# Substitutions in a minibinder for a bacterial secondary thiamine-phosphate synthase enzyme

Our target is a bacterial secondary thiamine-phosphate synthase enzyme, with this sequence: MDRLLVDTSSREQMVNITTPTQGLVSQRGWHDGVLTLFCPHTSAAVVLSEGNDPAVGTDLLRNLSRLLPRDAGYIHPGNPDAHLKSIMVGQSVQILVEQGCLLLGSWQGVFFCEFDGPRPREVWVKFKA

Our starting minibinder is: GVKFKWTKKAVDNFVRRYRNRLKLPRGSALEEAAFNNFTVEMFKEMIEDLKEQLKEEKDKEERKEIKESLKVVKKFLKEVKEEKKKQAQ

Here is the predicted structure of the unmutated complex.
């Protein structure tokens, strides 16, 4: 199992991790198979989203906060909005790898979503040939 | 940001796959993915990561490898920029 270390810098943040993900595939020499990225945090997520325009990430964070406000009478103390956002966005993605390339569509990037930062975070990575 | 160390192997494999994309079937999903994965922004990110690695690396041989990798990635950034410019014409 491999790890990508992500240091987030604000409470909510979209971090494009496409380049280091492809870098890991290249480092390991993985050629054909399925790559799983897993977020082991209950207040963060991983997702495939638009990689070319950072406004998409801004819109995502703003509109998730409209649906799941920070203060909404939650029973759980601290960061319950972050837990709900994590569940809604998701904890893992699978990415096809063919001839050593992440098989992403034209507009897709791989993102780590922070909902309760800044924190040192991890993404766990496993490859199945 | 992401803490990923670019090794010589990772750099060499990355740029080799960039060069090999020309052998892919036209219009295939893999051709499209290879084109998208080798963006100007990705090569710029690699350069910035390698520069940061060089600032922190003290071993003489490792520093030499990082400098060589920087030269390689900068060369391919120039090639990617020219290729993207021609496609916009």
């Amino acid at each position: 199992m491999d790890r990508l270390l992500v240091d987030t810098s604000s409470r909510e943040q979209m971090v494009n991790i496409t380049t280091p993900t492809q870098g890991l595939v290249s480092q390991r020499g993985w050629h054909d198979g399925v790559l799983t990225l897993f977020c082991p945090h209950t207040s963060a997520a991983v997702v495939l989203s638009e990689g070319n325009d950072p406004a998409v990430g801004t819109d995502l964070l703003r509109n998730l906060s409209r649906l799941l406000p920070r203060d909404a009478g939650y029973i759980h103390p601290g960061n319950p909005d972050a837990h709900l956002k994590s569940i809604m966005v998701g904890q893992s993605v699978q990415i096809l790898v063919e001839q050593g390339c992440l098989l992403l569509g034209s507009w897709q990037g791989v993102f780590f979503c922070e909902f309760d930062g800044p924190r040192p975070r991890e993404v766990w990575v496993k490859f199945k040939a | 940001g992401v803490k990923f160390k670019w090794t010589k192997k990772a750099v060499d494999n990355f740029v080799r796959r960039y060069r090999n994309r020309l052998k892919l079937p036209r219009g295939s999903a893999l051709e499209e993915a290879a084109f998208n994965n080798f963006t100007v922004e990705m090569f710029k990110e690699m350069i910035e990561d390698l520069k940061e690695q060089l600032k922190e690396e003290k071993d003489k041989e490792e520093r030499k490898e990082i400098k060589e990798s920087l030269k390689v990635v900068k060369k391919f950034l120039k090639e990617v920029k020219e290729e993207k410019k021609k496609q916009a014409q």

Every structure and binding change we discuss is a computer prediction, with no laboratory measurement behind it.

## Arginine 17 to alanine

We begin with arginine 17 to alanine, and binding is predicted to improve. In the binder's first helix, Arg17 hydrogen-bonds to the backbone of target Trp30 and rests against Gly100. Alanine only grazes target residues Gln99 to Cys101. Perhaps fitting a long, charged side chain here costs more than its hydrogen bond repays. This variant becomes our reference, the design to beat.

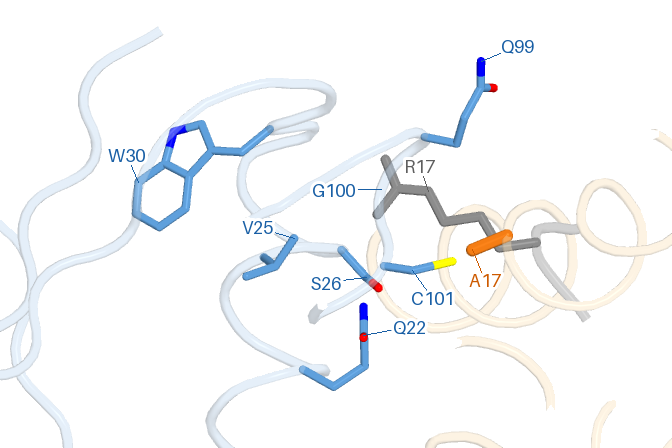
Arginine 17 to alanine near target Trp30, Gln99, Gly100 and Cys101, with the old side chain gray, the new one orange and target residues blue. Throughout, dashed lines are the polar contacts of just the one model drawn; the discussion ignores those that don't recur across predictions.

## Alanine 10 to histidine

So, alanine 10 to histidine versus the reference: predicted binding is far weaker. Ala10, also in the first helix, sits against target Gln27. With histidine we get no reliable pose, so we can only guess that the ring is too large for the space. We keep alanine.

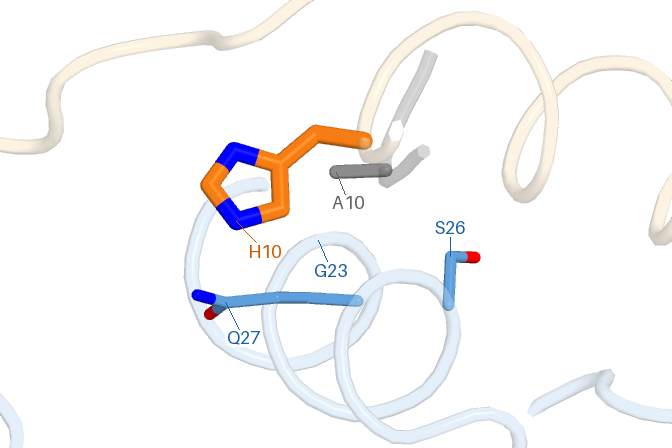
Alanine 10 to histidine beside target Gly23, Ser26 and Gln27.

## Asparagine 13 to threonine

Within the binder, changing asparagine 13 to threonine sharply decreases predicted affinity. One helical turn along, Asn13 touches target Ser26 and hydrogen-bonds to its backbone. Threonine keeps the touch but loses the bond, probably because its hydroxyl has less reach than the amide. Binder Thr7 also lets go of target Gln27, although binder Phe4 now meets it. Asparagine stays.

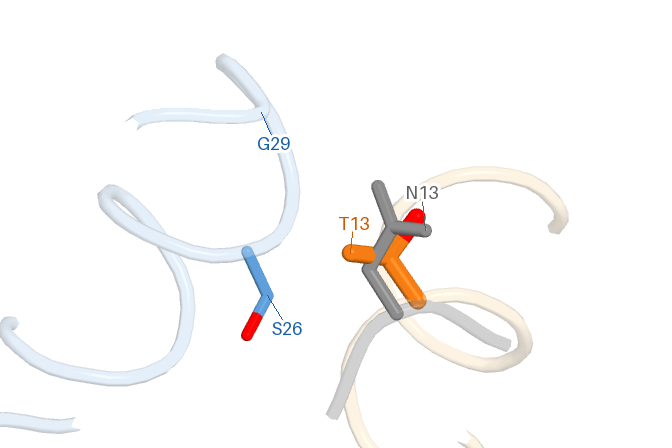
Asparagine 13 to threonine beside target Ser26 and Gly29.

## Tryptophan 6 to arginine

With tryptophan 6 to arginine applied, expected binding is greatly reduced. Trp6, in the binder's N-terminal loop, lies across Thr19 and Gly23 of a target helix. Glycine has no side chain, leaving room for a broad ring. Arginine instead hydrogen-bonds to target Gln27, and binder Lys3 loses its bonds to target Leu5 and Asp7. The ring may help hold the whole loop in place, and we retain it.

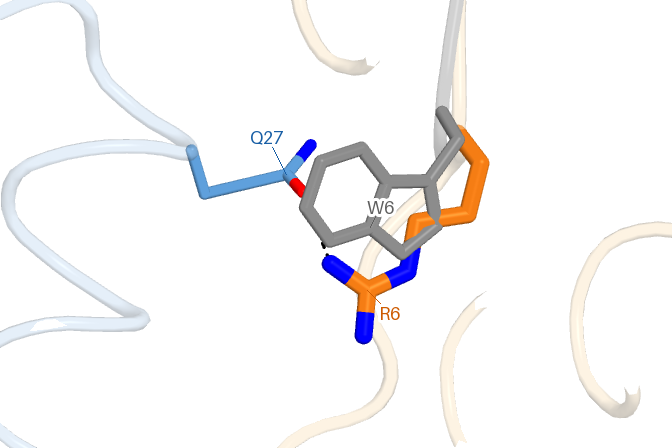
Tryptophan 6 to arginine near target Gln27, with the old binder laid onto the new pose.

## Glycine 1 to arginine

Now we take glycine 1 to arginine, and predicted binding holds. Gly1 makes a backbone hydrogen bond with Asp7 on a target strand. Arginine finds no lasting contact, despite that nearby negative charge, which suggests the binder's very tip contributes little. Without a gain, the reference stands.

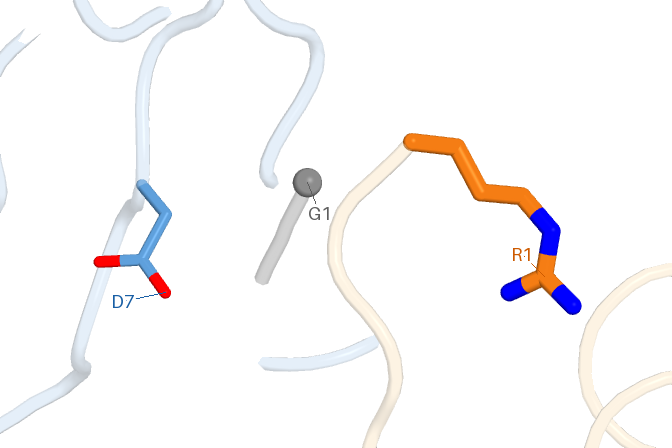
Glycine 1 to arginine near target Asp7.

## Lysine 9 to histidine

Set lysine 9 to histidine against the reference, and the variant is predicted to bind more weakly. From the first helix, Lys9 lies along target Gln27 and hydrogen-bonds to its backbone. Histidine preserves only the packing, so lysine's long reach to that backbone seems to matter. We keep lysine.

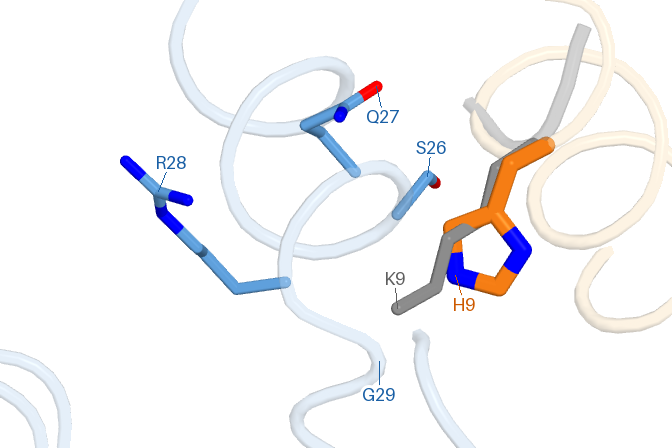
Lysine 9 to histidine beside target Ser26, Gln27, Arg28 and Gly29.

## Lysine 3 to glutamine

Changing lysine 3 to glutamine leaves the binder's predicted affinity about the same. Lys3, in the N-terminal loop, pairs its backbone with target Leu5 and forms a salt bridge with Asp7. Glutamine keeps the pairing, leans on Leu5 and hydrogen-bonds to Asp7. A neutral donor apparently serves as well as the charge, but our reference stays.

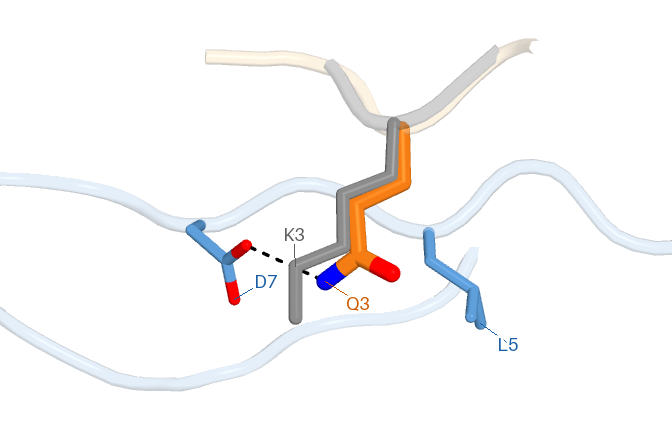
Lysine 3 to glutamine beside target Leu5 and Asp7.

## Lysine 9 to alanine

With lysine 9 to alanine in place, computed binding is reduced. Alanine gives up both the hydrogen bond and the packing at target Gln27, and binder Thr7 loses its hold there too. What alanine and histidine share is the missing bond to the target backbone, making that the likeliest explanation. Lysine stays again.

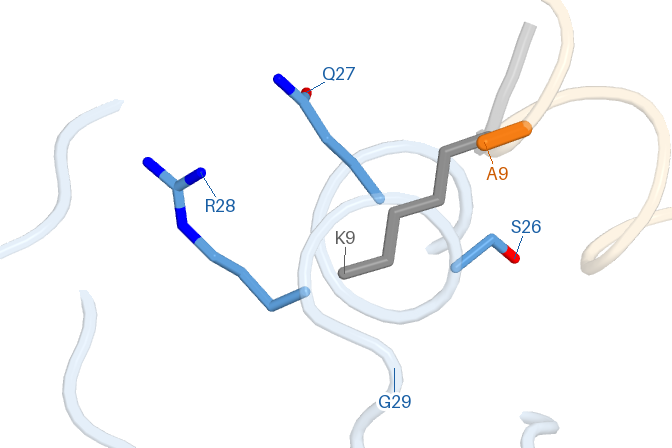
Lysine 9 to alanine beside target Ser26, Gln27, Arg28 and Gly29.

## Serine 69 to leucine

Here the substitution is serine 69 to leucine, and modelled binding improves. This position is in the binder's third helix, and neither residue has a lasting target contact. Elsewhere, binder Phe14 gains a backbone hydrogen bond to target Ser26. Binder Glu31 and Ala34 settle against target Ser106, while Glu32 loses its bond to it and Leu30 leaves target Glu98 and Leu103.

Leucine favors helices more than serine does and might steady the fold, but any such effect is indirect. This variant, which also carries Ala17, becomes the reference.

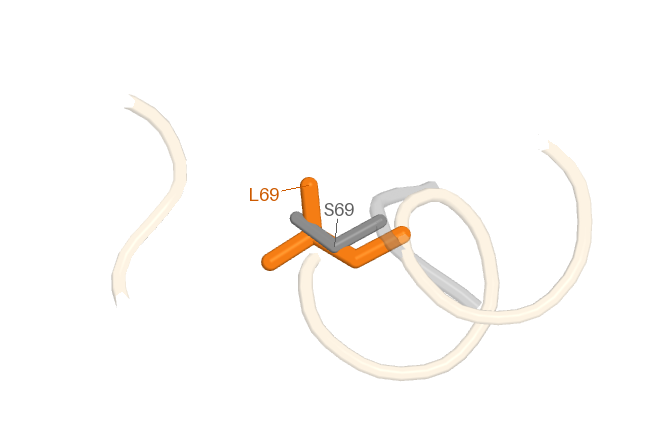
Serine 69 to leucine, with no target residue close enough to draw.

## Threonine 39 to tyrosine

So, threonine 39 to tyrosine versus the reference: the variant is expected to bind more weakly. Thr39, in the second helix, has no steady target partner, whereas tyrosine reaches target Cys101. Meanwhile, binder Phe14 loses target Gly23 and Ser26, and binder Tyr18 loses its packing against Gln22. The added bulk may unsettle the first helix, so we keep threonine.

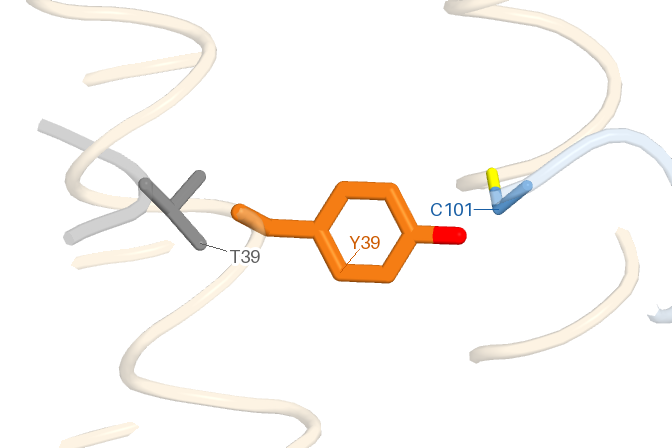
Threonine 39 to tyrosine beside target Cys101.

## Valine 72 to leucine

Within the binder, valine 72 to leucine does not appreciably alter predicted affinity. Neither side chain engages the target from this spot in the third helix, and a modest hydrophobic swap seems to be tolerated. The reference is unchanged.

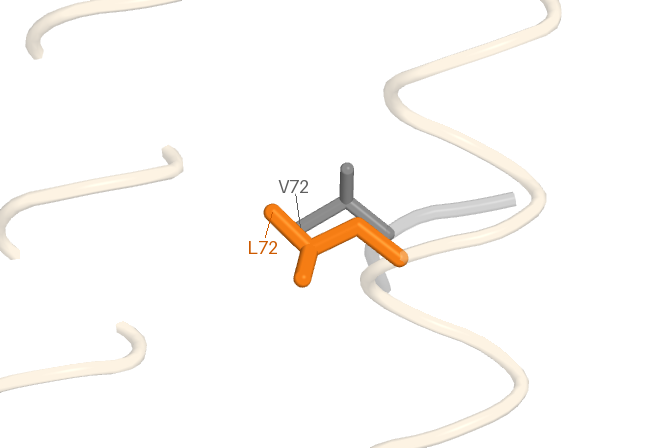
Valine 72 to leucine, with no target residue close enough to draw.

## Asparagine 37 to threonine

With asparagine 37 to threonine applied, predicted binding is maintained. In the reference, Asn37 in the second helix hydrogen-bonds to target Asn52. In a shifted pose, threonine touches target Cys101 and bonds to the backbone of Leu102. Binder Ala33 and Asn36 gain contacts along that target loop, while Trp6 and Phe14 lose some on the target helix. The trade looks even, and we keep the reference.

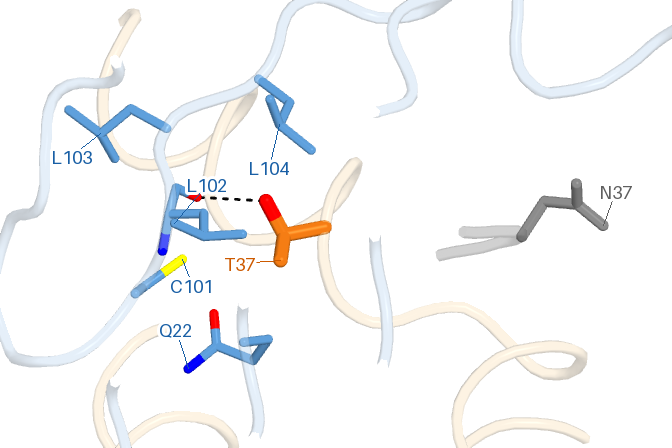
Asparagine 37 to threonine near target Gln22, Cys101, Leu102 and Leu104, with the old binder laid onto the new pose.

## Tryptophan 6 to asparagine

We turn to tryptophan 6 to asparagine, and predicted binding worsens greatly. Like arginine, asparagine trades the packing over target Thr19 and Gly23 for a hydrogen bond to Gln27. The pose moves, and binder Gly1 and Val2 lose contacts with the target strand. Polar replacements both long and short fare badly, which points to the large aromatic surface. Tryptophan stays.

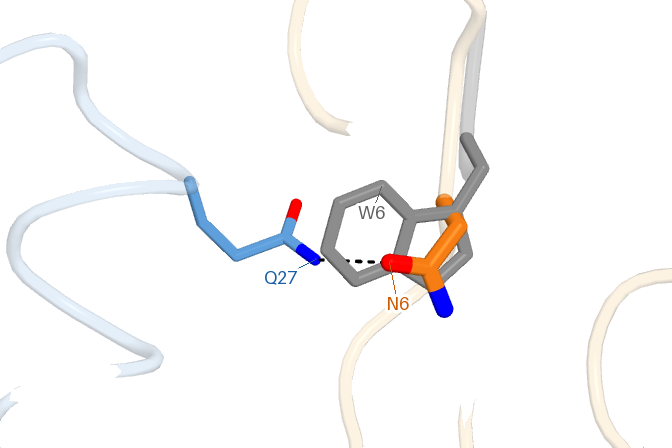
Tryptophan 6 to asparagine near target Gln27, with the old binder laid onto the new pose.

## Alanine 34 to leucine

Compare alanine 34 to leucine with the reference, and they are predicted to bind about equally. Ala34, in the second helix, nestles against target Ser106 and Trp107. Leucine meets target Cys101 instead as the binder repositions, and binder Asn36 picks up Ser106. This helix appears to have more than one acceptable seat. We stay with alanine.

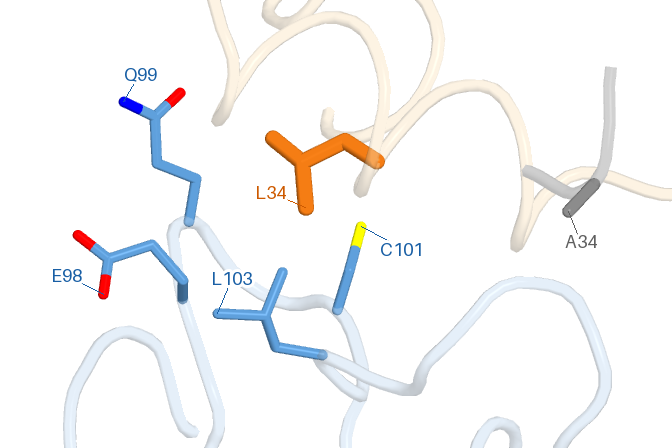
Alanine 34 to leucine near target Glu98, Gln99, Cys101 and Leu103, with the old binder laid onto the new pose.

## Glutamate 45 to glycine

Changing glutamate 45 to glycine strongly decreases the binder's expected affinity. Glu45, farther along the second helix, rests against target Thr19 and hydrogen-bonds to it. Glycine hardly reaches Thr19, and it also tends to loosen helices. We cannot separate those possible costs here, and we keep glutamate.

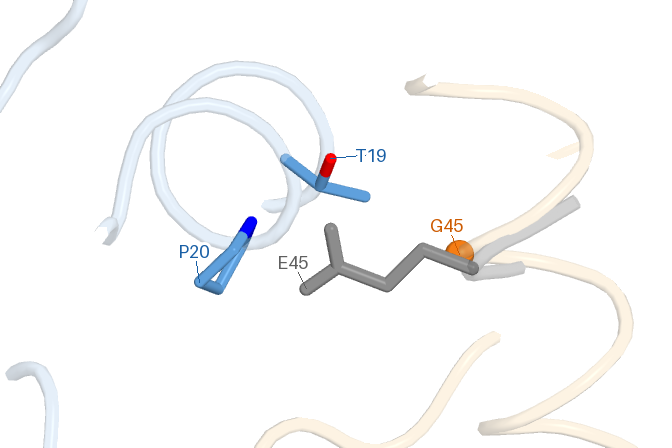
Glutamate 45 to glycine beside target Thr19 and Pro20.

## Lysine 3 to tyrosine

With lysine 3 to tyrosine applied, modelled binding is reduced. Tyrosine keeps the backbone pairing with target Leu5, lies against Leu5 and Asp7, and replaces the salt bridge with a hydrogen bond. Glutamine gives up the charge without penalty, so ring bulk is the likelier cause. The pose shifts, and binder Phe14 and Tyr18 lose contacts on the target helix. Lysine remains.

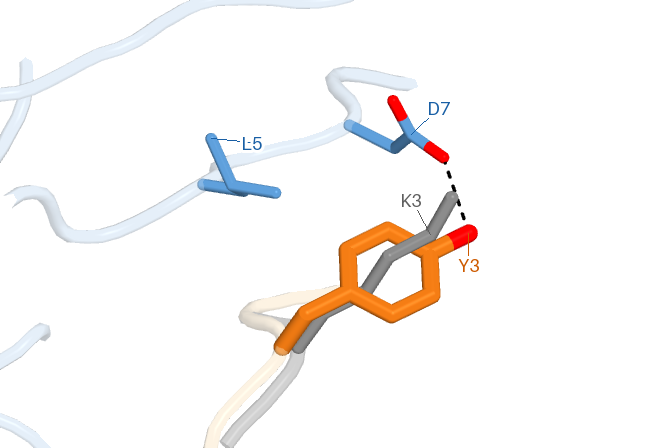
Lysine 3 to tyrosine beside target Leu5 and Asp7.

## The overall best design

Our best design carries arginine 17 to alanine and serine 69 to leucine. It has a confidently modelled interface and is predicted to bind far better than the start.

Its sequence is: GVKFKWTKKAVDNFVRAYRNRLKLPRGSALEEAAFNNFTVEMFKEMIEDLKEQLKEEKDKEERKEIKELLKVVKKFLKEVKEEKKKQAQ

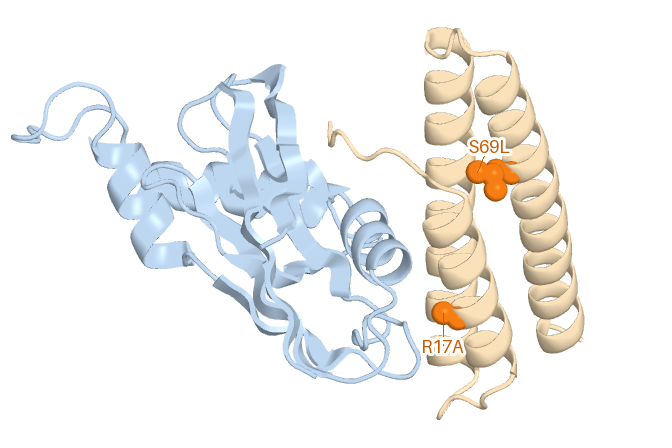
The final complex, with the target pale blue, the binder pale orange and the side chains that differ from the start as orange spheres.

## What this target wants from a binder

The predictions favor, above all, a close fit along the target helix that runs through Thr19 to Gln27. On the binder, that means a broad aromatic ring at position 6, a small residue at 10, lysine at 9 and asparagine at 13 to reach the target backbone, and glutamate at 45 to meet Thr19. Binder Phe4, Phe14 and Tyr18 also cover this helix, though we have not varied them.

At the target strand, backbone pairing from binder position 3 goes well with a slender donor for Asp7, charged or neutral. Alanine is favored over arginine at 17, and leucine over serine at 69, away from the interface. Positions 1, 34, 37 and 72 tolerate the substitutions we have seen.

The predictions argue against added rings at 3, 10 and 39, arginine or asparagine at 6, shorter side chains at 9 and 13, and glycine at 45. And new contacts at 6 and 39 come with weaker predicted binding, so judge each substitution by what happens across the whole interface.